The target was a UBX domain-containing protein from the rosid plants, possibly just one domain of it. Its binding site was a stretch of β-strands and nearby loops, where hydrophobic side chains lay among polar groups and arginines.

Target sequence: MLLQELERQLGAKEASLPKEPQADEENAITLLIRMPDGTRRGRRFLRSDKLQSLFNFIDIARVVKPNTYRLVRPYPRHAFGDGESESTLNDLGLTSKQEALFLELI

Starting minibinder, 77 residues long: NIIEDLKEKIDYLDGKIDFIYYEIEQVLIEIRNNENDSSKKIEKLYKKLYELIEELREFKELKEIVEEIKEKAIKSQ

Predicted starting complex, target first:
Amino acid sequence: MLLQELERQLGAKEASLPKEPQADEENAITLLIRMPDGTRRGRRFLRSDKLQSLFNFIDIARVVKPNTYRLVRPYPRHAFGDGESESTLNDLGLTSKQEALFLELI
Amino acid sequence: NIIEDLKEKIDYLDGKIDFIYYEIEQVLIEIRNNENDSSKKIEKLYKKLYELIEELREFKELKEIVEEIKEKAIKSQ
Repeated sequence: MLLQELERQLGAKEASLPKEPQADEENAITLLIRMPDGTRRGRRFLRSDKLQSLFNFIDIARVVKPNTYRLVRPYPRHAFGDGESESTLNDLGLTSKQEALFLELI
Repeated sequence: NIIEDLKEKIDYLDGKIDFIYYEIEQVLIEIRNNENDSSKKIEKLYKKLYELIEELREFKELKEIVEEIKEKAIKSQ
């Protein structure tokens, strides 16, 4: 029962991801996330996409439980959490063509 | 403080190294997908790969230098 609910939630998160932009789109950025197990996951987003889309992308990897981590930009150092989920990447200053982030468990 | 600044620089370099590994992986996928295609496309992909490998070496060397500086700063406290 709880496993089936989790699988349904992760399926909804995957379905809600915005279309991955082409690499040559002007407002496309590549976000690369170092997961706690050392693996890396990367995907392109538009600067206008919400941070929630990035959390959804992380959650579908099934490496960490949803809502148990913060995203950290290492330089300049900044930690992003659930309170910013409705902000766009642009509003949060995640605007470089390549942004490398890591997870910090709560 | 200097030690915290050096830690942040190392984290930044780790991010750059992560991206270079990611780009190398993407180029290798393209090479495999085009192994029977035009030699000019494959040649450009290998050129990109070698450039990424050189860049990777440069960032790894820089990270080692910053790590050594940090260790020296810690020992001098």

The binder met this surface with its first helix. Binder Glu8 and Tyr12 rested against target loop residues Arg77 and Tyr75, respectively, while binder Asp18, Phe19, Tyr21, Tyr22 and Glu23 faced the strands.

All the structures and binding effects we will follow were computed, and it would take experiments to confirm them. Each candidate was compared with the parent sequence, meaning the best design up to that point, and every replacement was made in the binder.

## Candidate 1: p.Asp18Pro and p.Phe19Lys

We begin mid-helix, where Asp18 formed salt bridges with target Arg34 and Arg40, and Phe19 lay against target Thr30, Leu32, Gln98, Glu99 and Ala100. Modeling suggested that, upon p.Asp18Pro and p.Phe19Lys, the binder lost a great deal of affinity. No reliable binding arrangement emerged. Proline can disrupt a helix and lysine is costly to bury, so either could have been responsible.

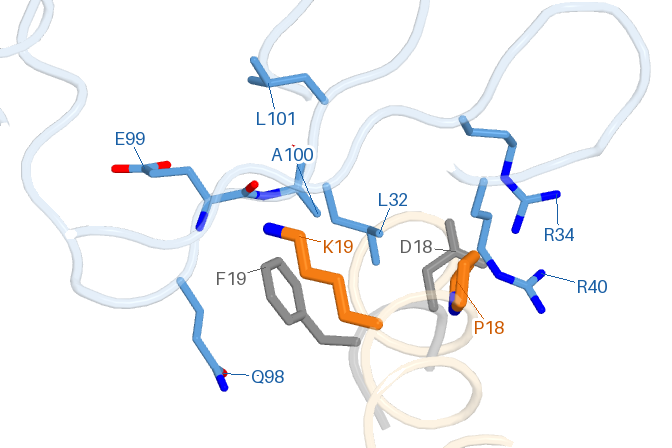
Replacements p.Asp18Pro and p.Phe19Lys, overlaid on the parent's pose near target Leu32, Arg34, Arg40 and Gln98, with old side chains gray, new ones orange and target residues blue. Only one of the repeated predictions is pictured each time, with dashes for its possible hydrogen bonds; the text goes by what most predictions agree on, which may be fewer bonds.

## Candidate 2: p.Glu8Lys

Glu8 leaned against target Arg77. When placed in the parent sequence, p.Glu8Lys shifted predicted binding unfavorably. The binder could no longer be positioned with confidence, perhaps because a positive charge now faced the arginine.

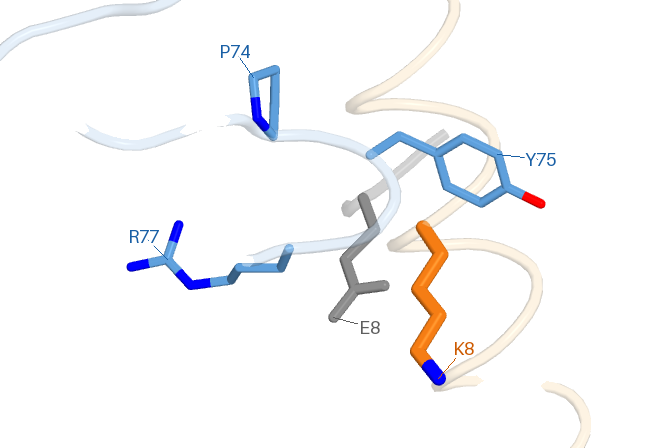
Replacement p.Glu8Lys beside target Pro74, Tyr75 and Arg77.

## Candidate 3: p.Asp18Tyr

Here p.Asp18Tyr exchanged the acidic partner of target Arg34 and Arg40 for an aromatic ring. The prediction classified it as strongly affinity-reducing. Its contacts were uncertain, but tyrosine would have given up the charge pairing and added considerable bulk.

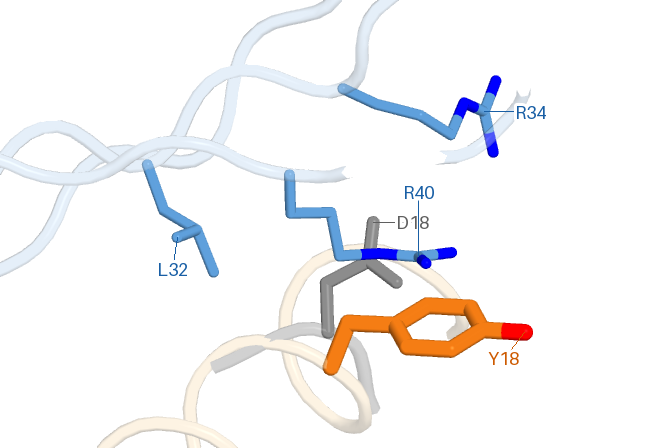
Replacement p.Asp18Tyr with target Leu32, Arg34 and Arg40.

## Candidate 4: p.Phe19His and p.Tyr22Phe

Two rings changed together: Phe19, on the patch around target Leu32 and Ala100, and Tyr22, against target Leu32 and Gly42. The variant was expected to bind less avidly than the parent sequence. It gave no dependable pose. Histidine's polarity or the missing tyrosine hydroxyl might have mattered, and we cannot separate them.

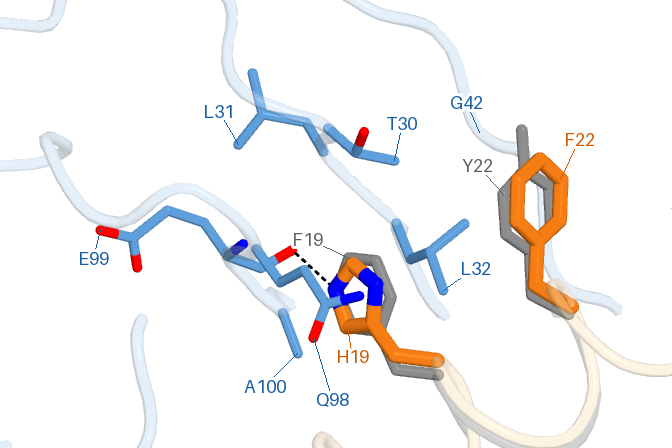
Replacements p.Phe19His and p.Tyr22Phe near target Thr30, Leu32, Gly42 and Ala100.

## Candidate 5: p.Phe19Val

Now consider a smaller hydrophobic residue where Phe19 spanned target Thr30, Leu32 and Gln98 through Ala100. Modeling suggested that, upon p.Phe19Val, the binder gained affinity, and this became the parent sequence.

Valine kept all those contacts except Glu99. Binder Lys16 and Tyr22 gained hydrogen bonds to the backbone of target Gln98 and Gly42, respectively, and Tyr22 also reached target Thr30, although binder Asp18 and Tyr21 lost their packing against target Arg40. The smaller side chain probably let the helix settle more snugly onto the strands.

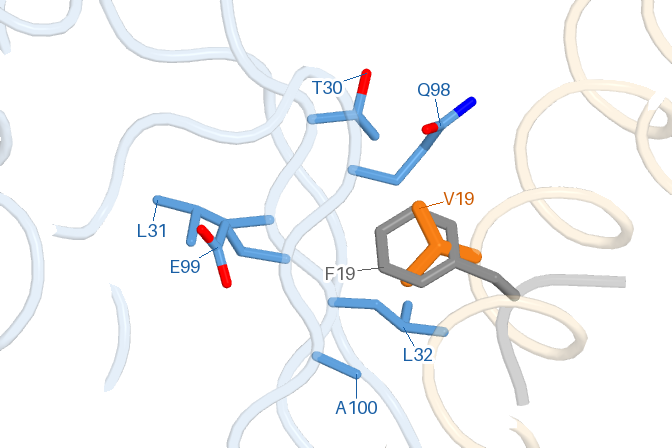
Replacement p.Phe19Val among target Thr30, Leu32, Gln98 and Ala100.

## Candidate 6: p.Val19Ile

Val19 sat among target Thr30, Leu32, Gln98 and Ala100, and p.Val19Ile added just one carbon. In the new parent sequence, it shifted predicted binding very unfavorably. Isoleucine touched only Ala100, and the binder moved. Despite added packing elsewhere against target Phe102 and Arg40, both newly acquired backbone hydrogen bonds disappeared, suggesting that the fit depended closely on side-chain shape.

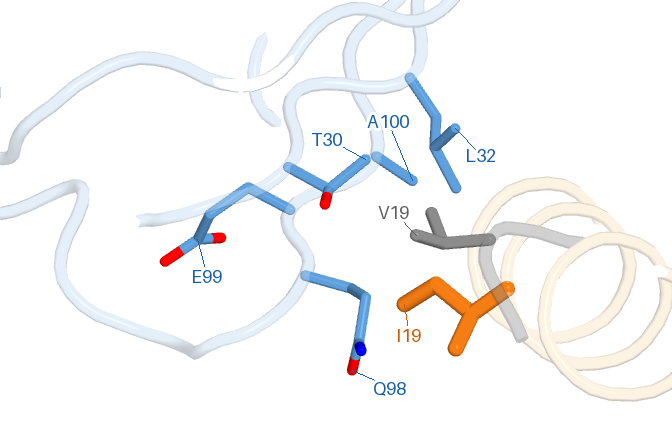
Replacement p.Val19Ile facing target Thr30, Leu32, Gln98 and Ala100.

## Candidate 7: p.Tyr22Thr

Tyr22 covered target Thr30, Leu32 and Gly42 and hydrogen-bonded to the glycine's backbone. For p.Tyr22Thr, the computed classification was strongly affinity-reducing. No convincing complex resulted. Threonine also carries a hydroxyl, but presumably lacked the ring's reach and packing surface.

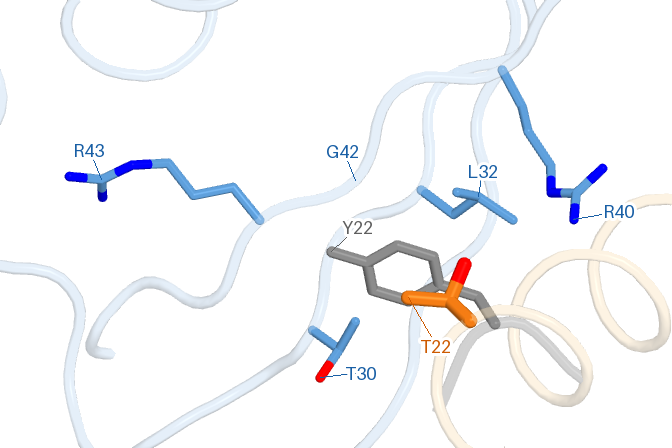
Replacement p.Tyr22Thr near target Thr30, Leu32 and Gly42.

## Candidate 8: p.Glu8Lys and p.Val19Gly

By now Glu8 only grazed target Pro74, Tyr75 and Arg77, while Val19 occupied the patch around target Leu32. The double variant was predicted to bind far less avidly than the parent sequence. Its placement was unresolved. Lysine had already been unfavorable alone, and glycine probably both emptied the patch and loosened the helix.

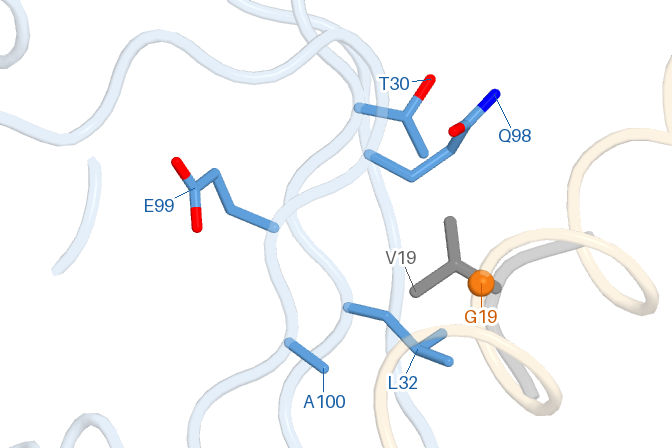
Replacement p.Val19Gly with target Thr30, Leu32, Gln98 and Ala100.

## Candidate 9: p.Lys9Glu

Lys9 made only glancing contact with target Tyr75. Modeling suggested that, upon p.Lys9Glu, the binder roughly retained its affinity, and the parent sequence stayed. Glutamate found no lasting partner, though binder Glu8 and Lys48 gained contact with target Tyr75 and Ala23, respectively. The lysine had apparently contributed little.

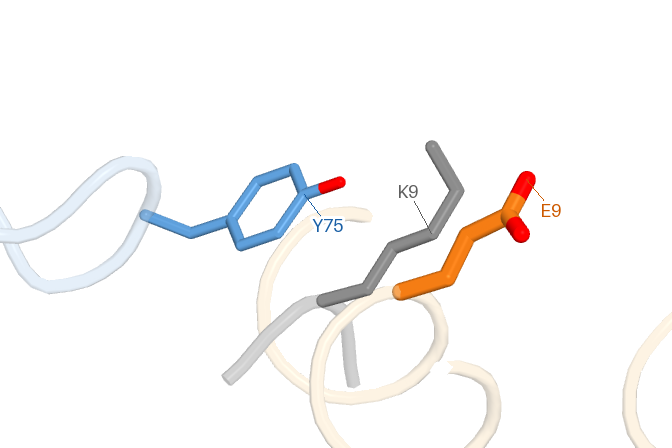
Replacement p.Lys9Glu beside target Tyr75.

## Candidate 10: p.Glu8Trp

We return to Glu8, at the fringe of target Pro74, Tyr75 and Arg77. Placed in the parent sequence, p.Glu8Trp shifted predicted binding favorably and was carried forward. Tryptophan lay against Tyr75 and Arg77, and binder Asp11 gained a salt bridge to that arginine. A broad aromatic ring suits both tyrosine and arginine's flat, charged end, which plausibly explained the gain.

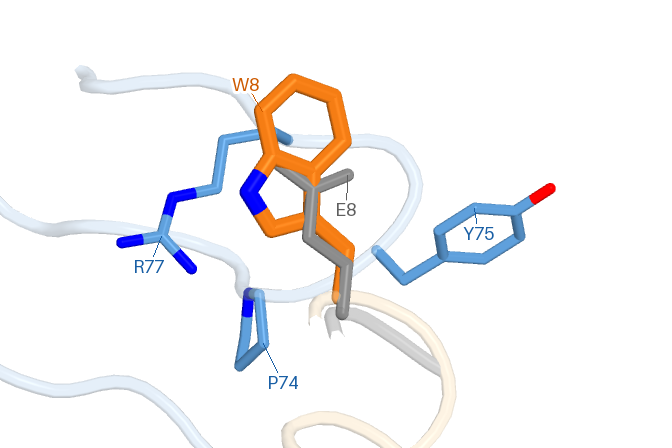
Replacement p.Glu8Trp near target Pro74, Tyr75 and Arg77.

## Candidate 11: p.Lys9Arg and p.Tyr50Arg

In this parent, Lys9 rested on target Tyr75, while Tyr50, in the second helix, had no persistent target contact. The pair was classified as affinity-enhancing in the prediction, and both replacements were kept.

Arg9 held the packing and added a hydrogen bond to Tyr75, and binder Asp5 gained both kinds of contact with it too. Arg50 had no steady partner on the target. The network around Tyr75 offered a plausible explanation, but neither replacement was tried alone.

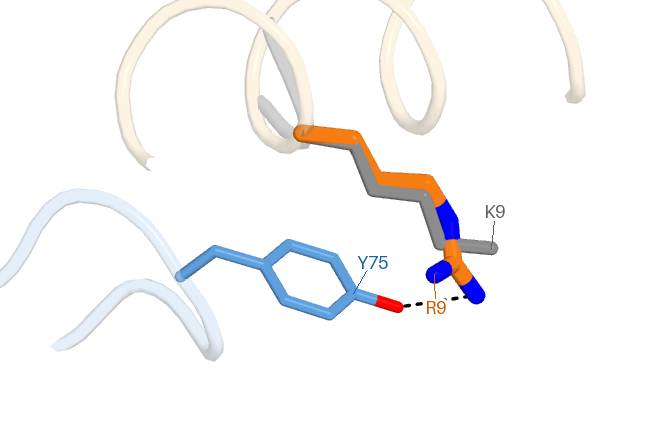
Replacement p.Lys9Arg next to target Tyr75.

## Candidate 12: p.Lys16Gln

Lys16 donated a hydrogen bond to the backbone of target Gln98. The p.Lys16Gln variant was expected to bind less avidly than the parent sequence. Glutamine preserved that bond and added one to the Gln98 side chain. However, binder Glu23 and Glu55 lost their own bonds to Gln98, and Glu23 stopped packing against target Thr30. The new bond may have displaced more useful ones.

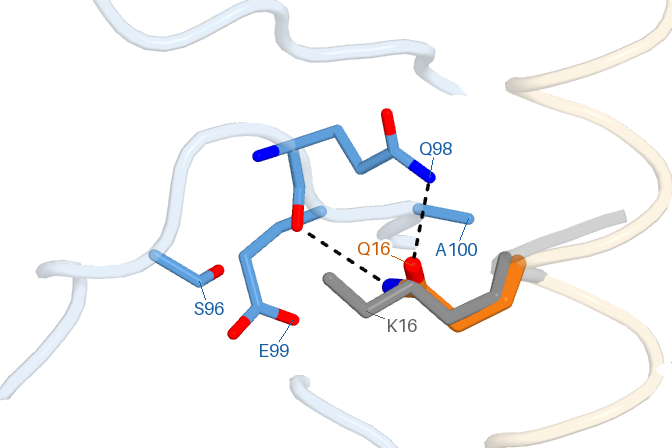
Replacement p.Lys16Gln with target Ser96, Gln98, Glu99 and Ala100.

## Candidate 13: p.Arg9Ile and p.Lys16Gln

The same replacement at Lys16, beside target Gln98, now came with p.Arg9Ile, where arginine both touched and hydrogen-bonded to target Tyr75. Modeling suggested a large loss of affinity. Isoleucine kept only the packing, binder Asp5 and Trp8 lost their hold on Tyr75, and Gln16 bonded only to the side chain of Gln98. The drop exceeded that for p.Lys16Gln alone, suggesting that Arg9 helped organize the loop contacts.

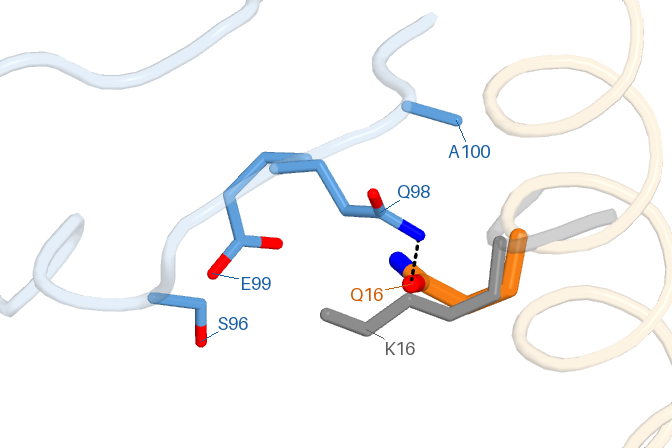
Replacement p.Lys16Gln near target Ser96 and Gln98.

## Candidate 14: p.Lys16Gln and p.Glu23Leu

This time the change at Lys16, the backbone partner of target Gln98, came with one at Glu23, which touched target Thr30 and hydrogen-bonded to Thr30 and Gln98. Together they shifted predicted binding favorably, and both entered the parent sequence.

Gln16 bonded to the backbone and side chain of Gln98. Leu23 merely brushed Thr30 and Gln98, and binder Val19 lost contact with Thr30. Since p.Lys16Gln alone had been unfavorable, leucine made the difference in this setting. It may have removed a competitor for Gln98, or a charge left without a good partner.

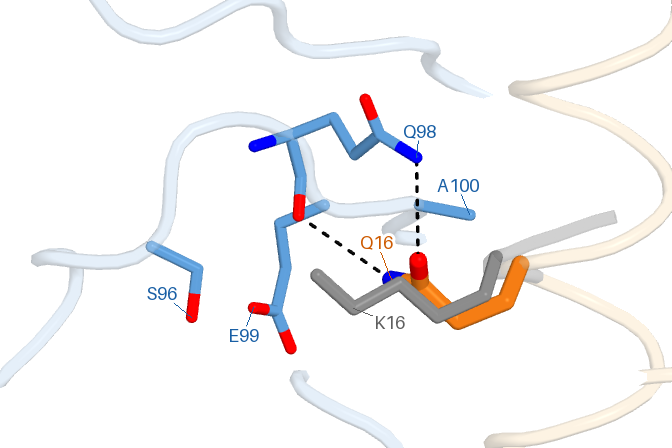
Replacement p.Lys16Gln beside target Gln98, Glu99 and Ala100.

## Candidate 15: p.Asp18Thr

Asp18 still formed a salt bridge with target Arg40. The computed classification for p.Asp18Thr was strongly affinity-reducing. Threonine touched Arg40 but could not pair with its charge. With other contacts intact, this was our clearest hint that the negative charge itself mattered.

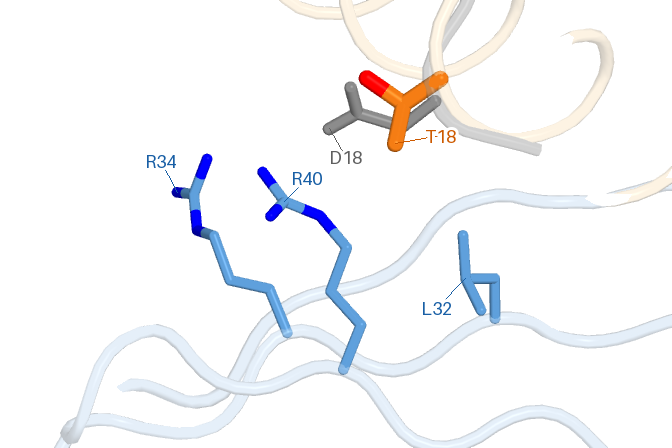
Replacement p.Asp18Thr facing target Leu32, Arg34 and Arg40.

## Candidate 16: p.Ile20Thr

Ile20, also in the first helix, scarcely reached target Gln98. The p.Ile20Thr variant was predicted to bind about as well as the parent sequence and was not adopted. Threonine hydrogen-bonded to Gln98, and binder Leu23 settled against it, but binder Val19 lost target Ala100. These changes may have canceled out.

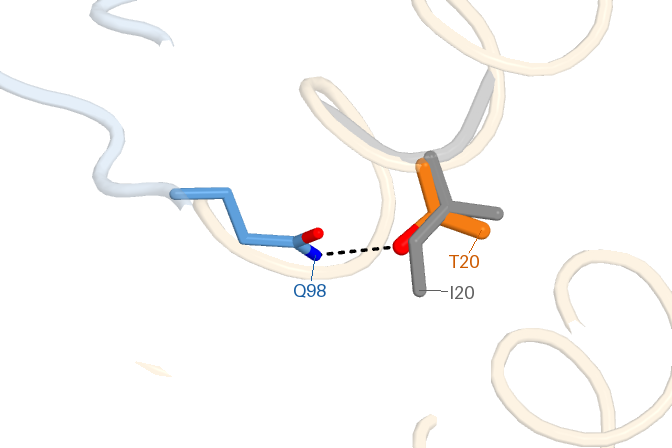
Replacement p.Ile20Thr next to target Gln98.

## Candidate 17: p.Asp14Ser

Asp14 lay on the first helix without consistently touching the target. Modeling suggested that, upon p.Asp14Ser, the binder retained about the same affinity, so the parent sequence stood. Serine found no partner either. Binder Glu55 lost its hydrogen bond to target Gln98, apparently at little cost.

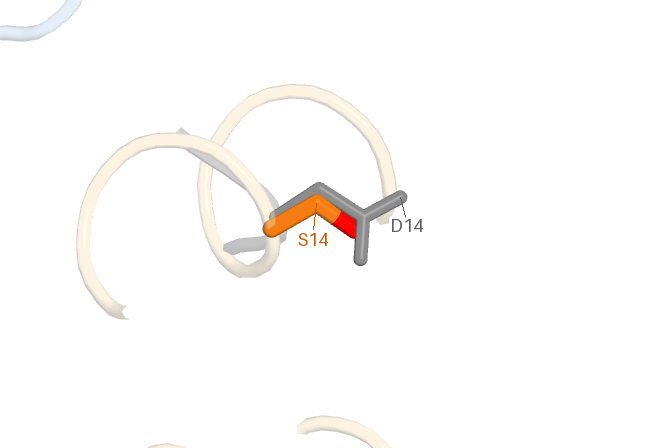
Replacement p.Asp14Ser, with no target residue near enough to draw.

## Candidate 18: p.Asn36Gly

Asn36 sat in a binder loop, without stable target contact. Placed in the parent sequence, p.Asn36Gly left predicted binding about where it was and was set aside. Glycine likewise stayed clear of the target, and the bond from binder Glu55 to target Gln98 again seemed dispensable when lost.

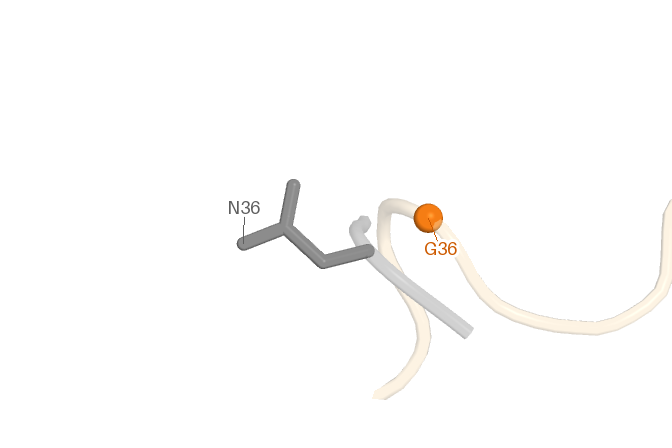
Replacement p.Asn36Gly, with no target residue close enough to show.

## Candidate 19: p.Asp5Glu

Asp5, early in the first helix, touched and hydrogen-bonded to target Tyr75. The prediction classified p.Asp5Glu as affinity-neutral, and it was not kept. The longer acid preserved both interactions, which probably sufficed even though binder Trp8 lost contact with Tyr75.

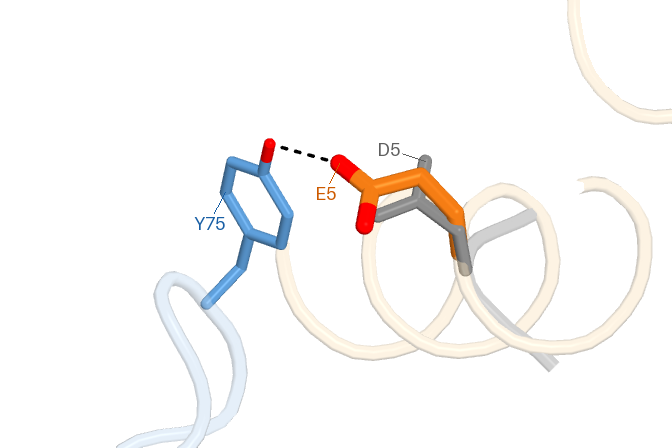
Replacement p.Asp5Glu beside target Tyr75.

## What the predictions favored

The best design overall was candidate 14, predicted to bind far better than the start, with a confidently modeled interface. It carried p.Glu8Trp, p.Lys9Arg, p.Lys16Gln, p.Phe19Val, p.Glu23Leu and p.Tyr50Arg.

Final sequence: NIIEDLKWRIDYLDGQIDVIYYLIEQVLIEIRNNENDSSKKIEKLYKKLRELIEELREFKELKEIVEEIKEKAIKSQ

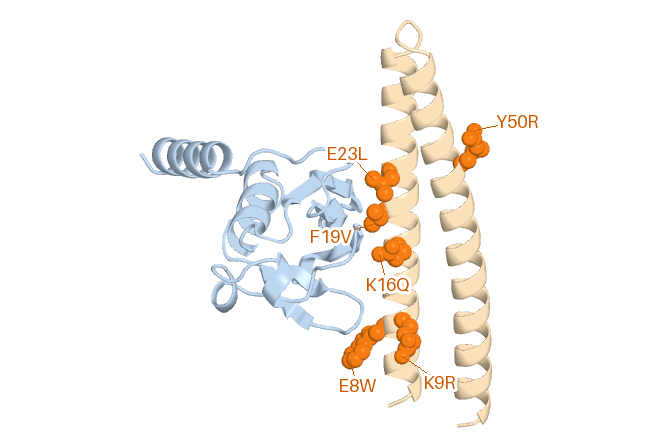
The final complex, with the target pale blue, the binder pale orange and side chains differing from the start as orange spheres.

So what did this target want? Along the strands, the predictions favored an acid at binder position 18 for target Arg40, a compact valine at 19 against target Leu32, Gln98 and Ala100, and a tyrosine at 22 reaching the backbone of target Gly42. Near target Gln98, they favored glutamine at 16 only when accompanied by leucine at 23.

At the target's Tyr75 and Arg77, they favored a large aromatic at binder position 8, supported by hydrogen-bonding side chains at 5 and 9, with Asp11 supplying a salt bridge and Tyr12 further packing.

They argued against lysine at 8, isoleucine at 9, losing the charge at 18, trading valine for isoleucine or glycine at 19, and removing the ring at 22. Above all, they favored side chains that fitted together with their neighbors, since an extra hydrogen bond alone did not ensure better predicted binding.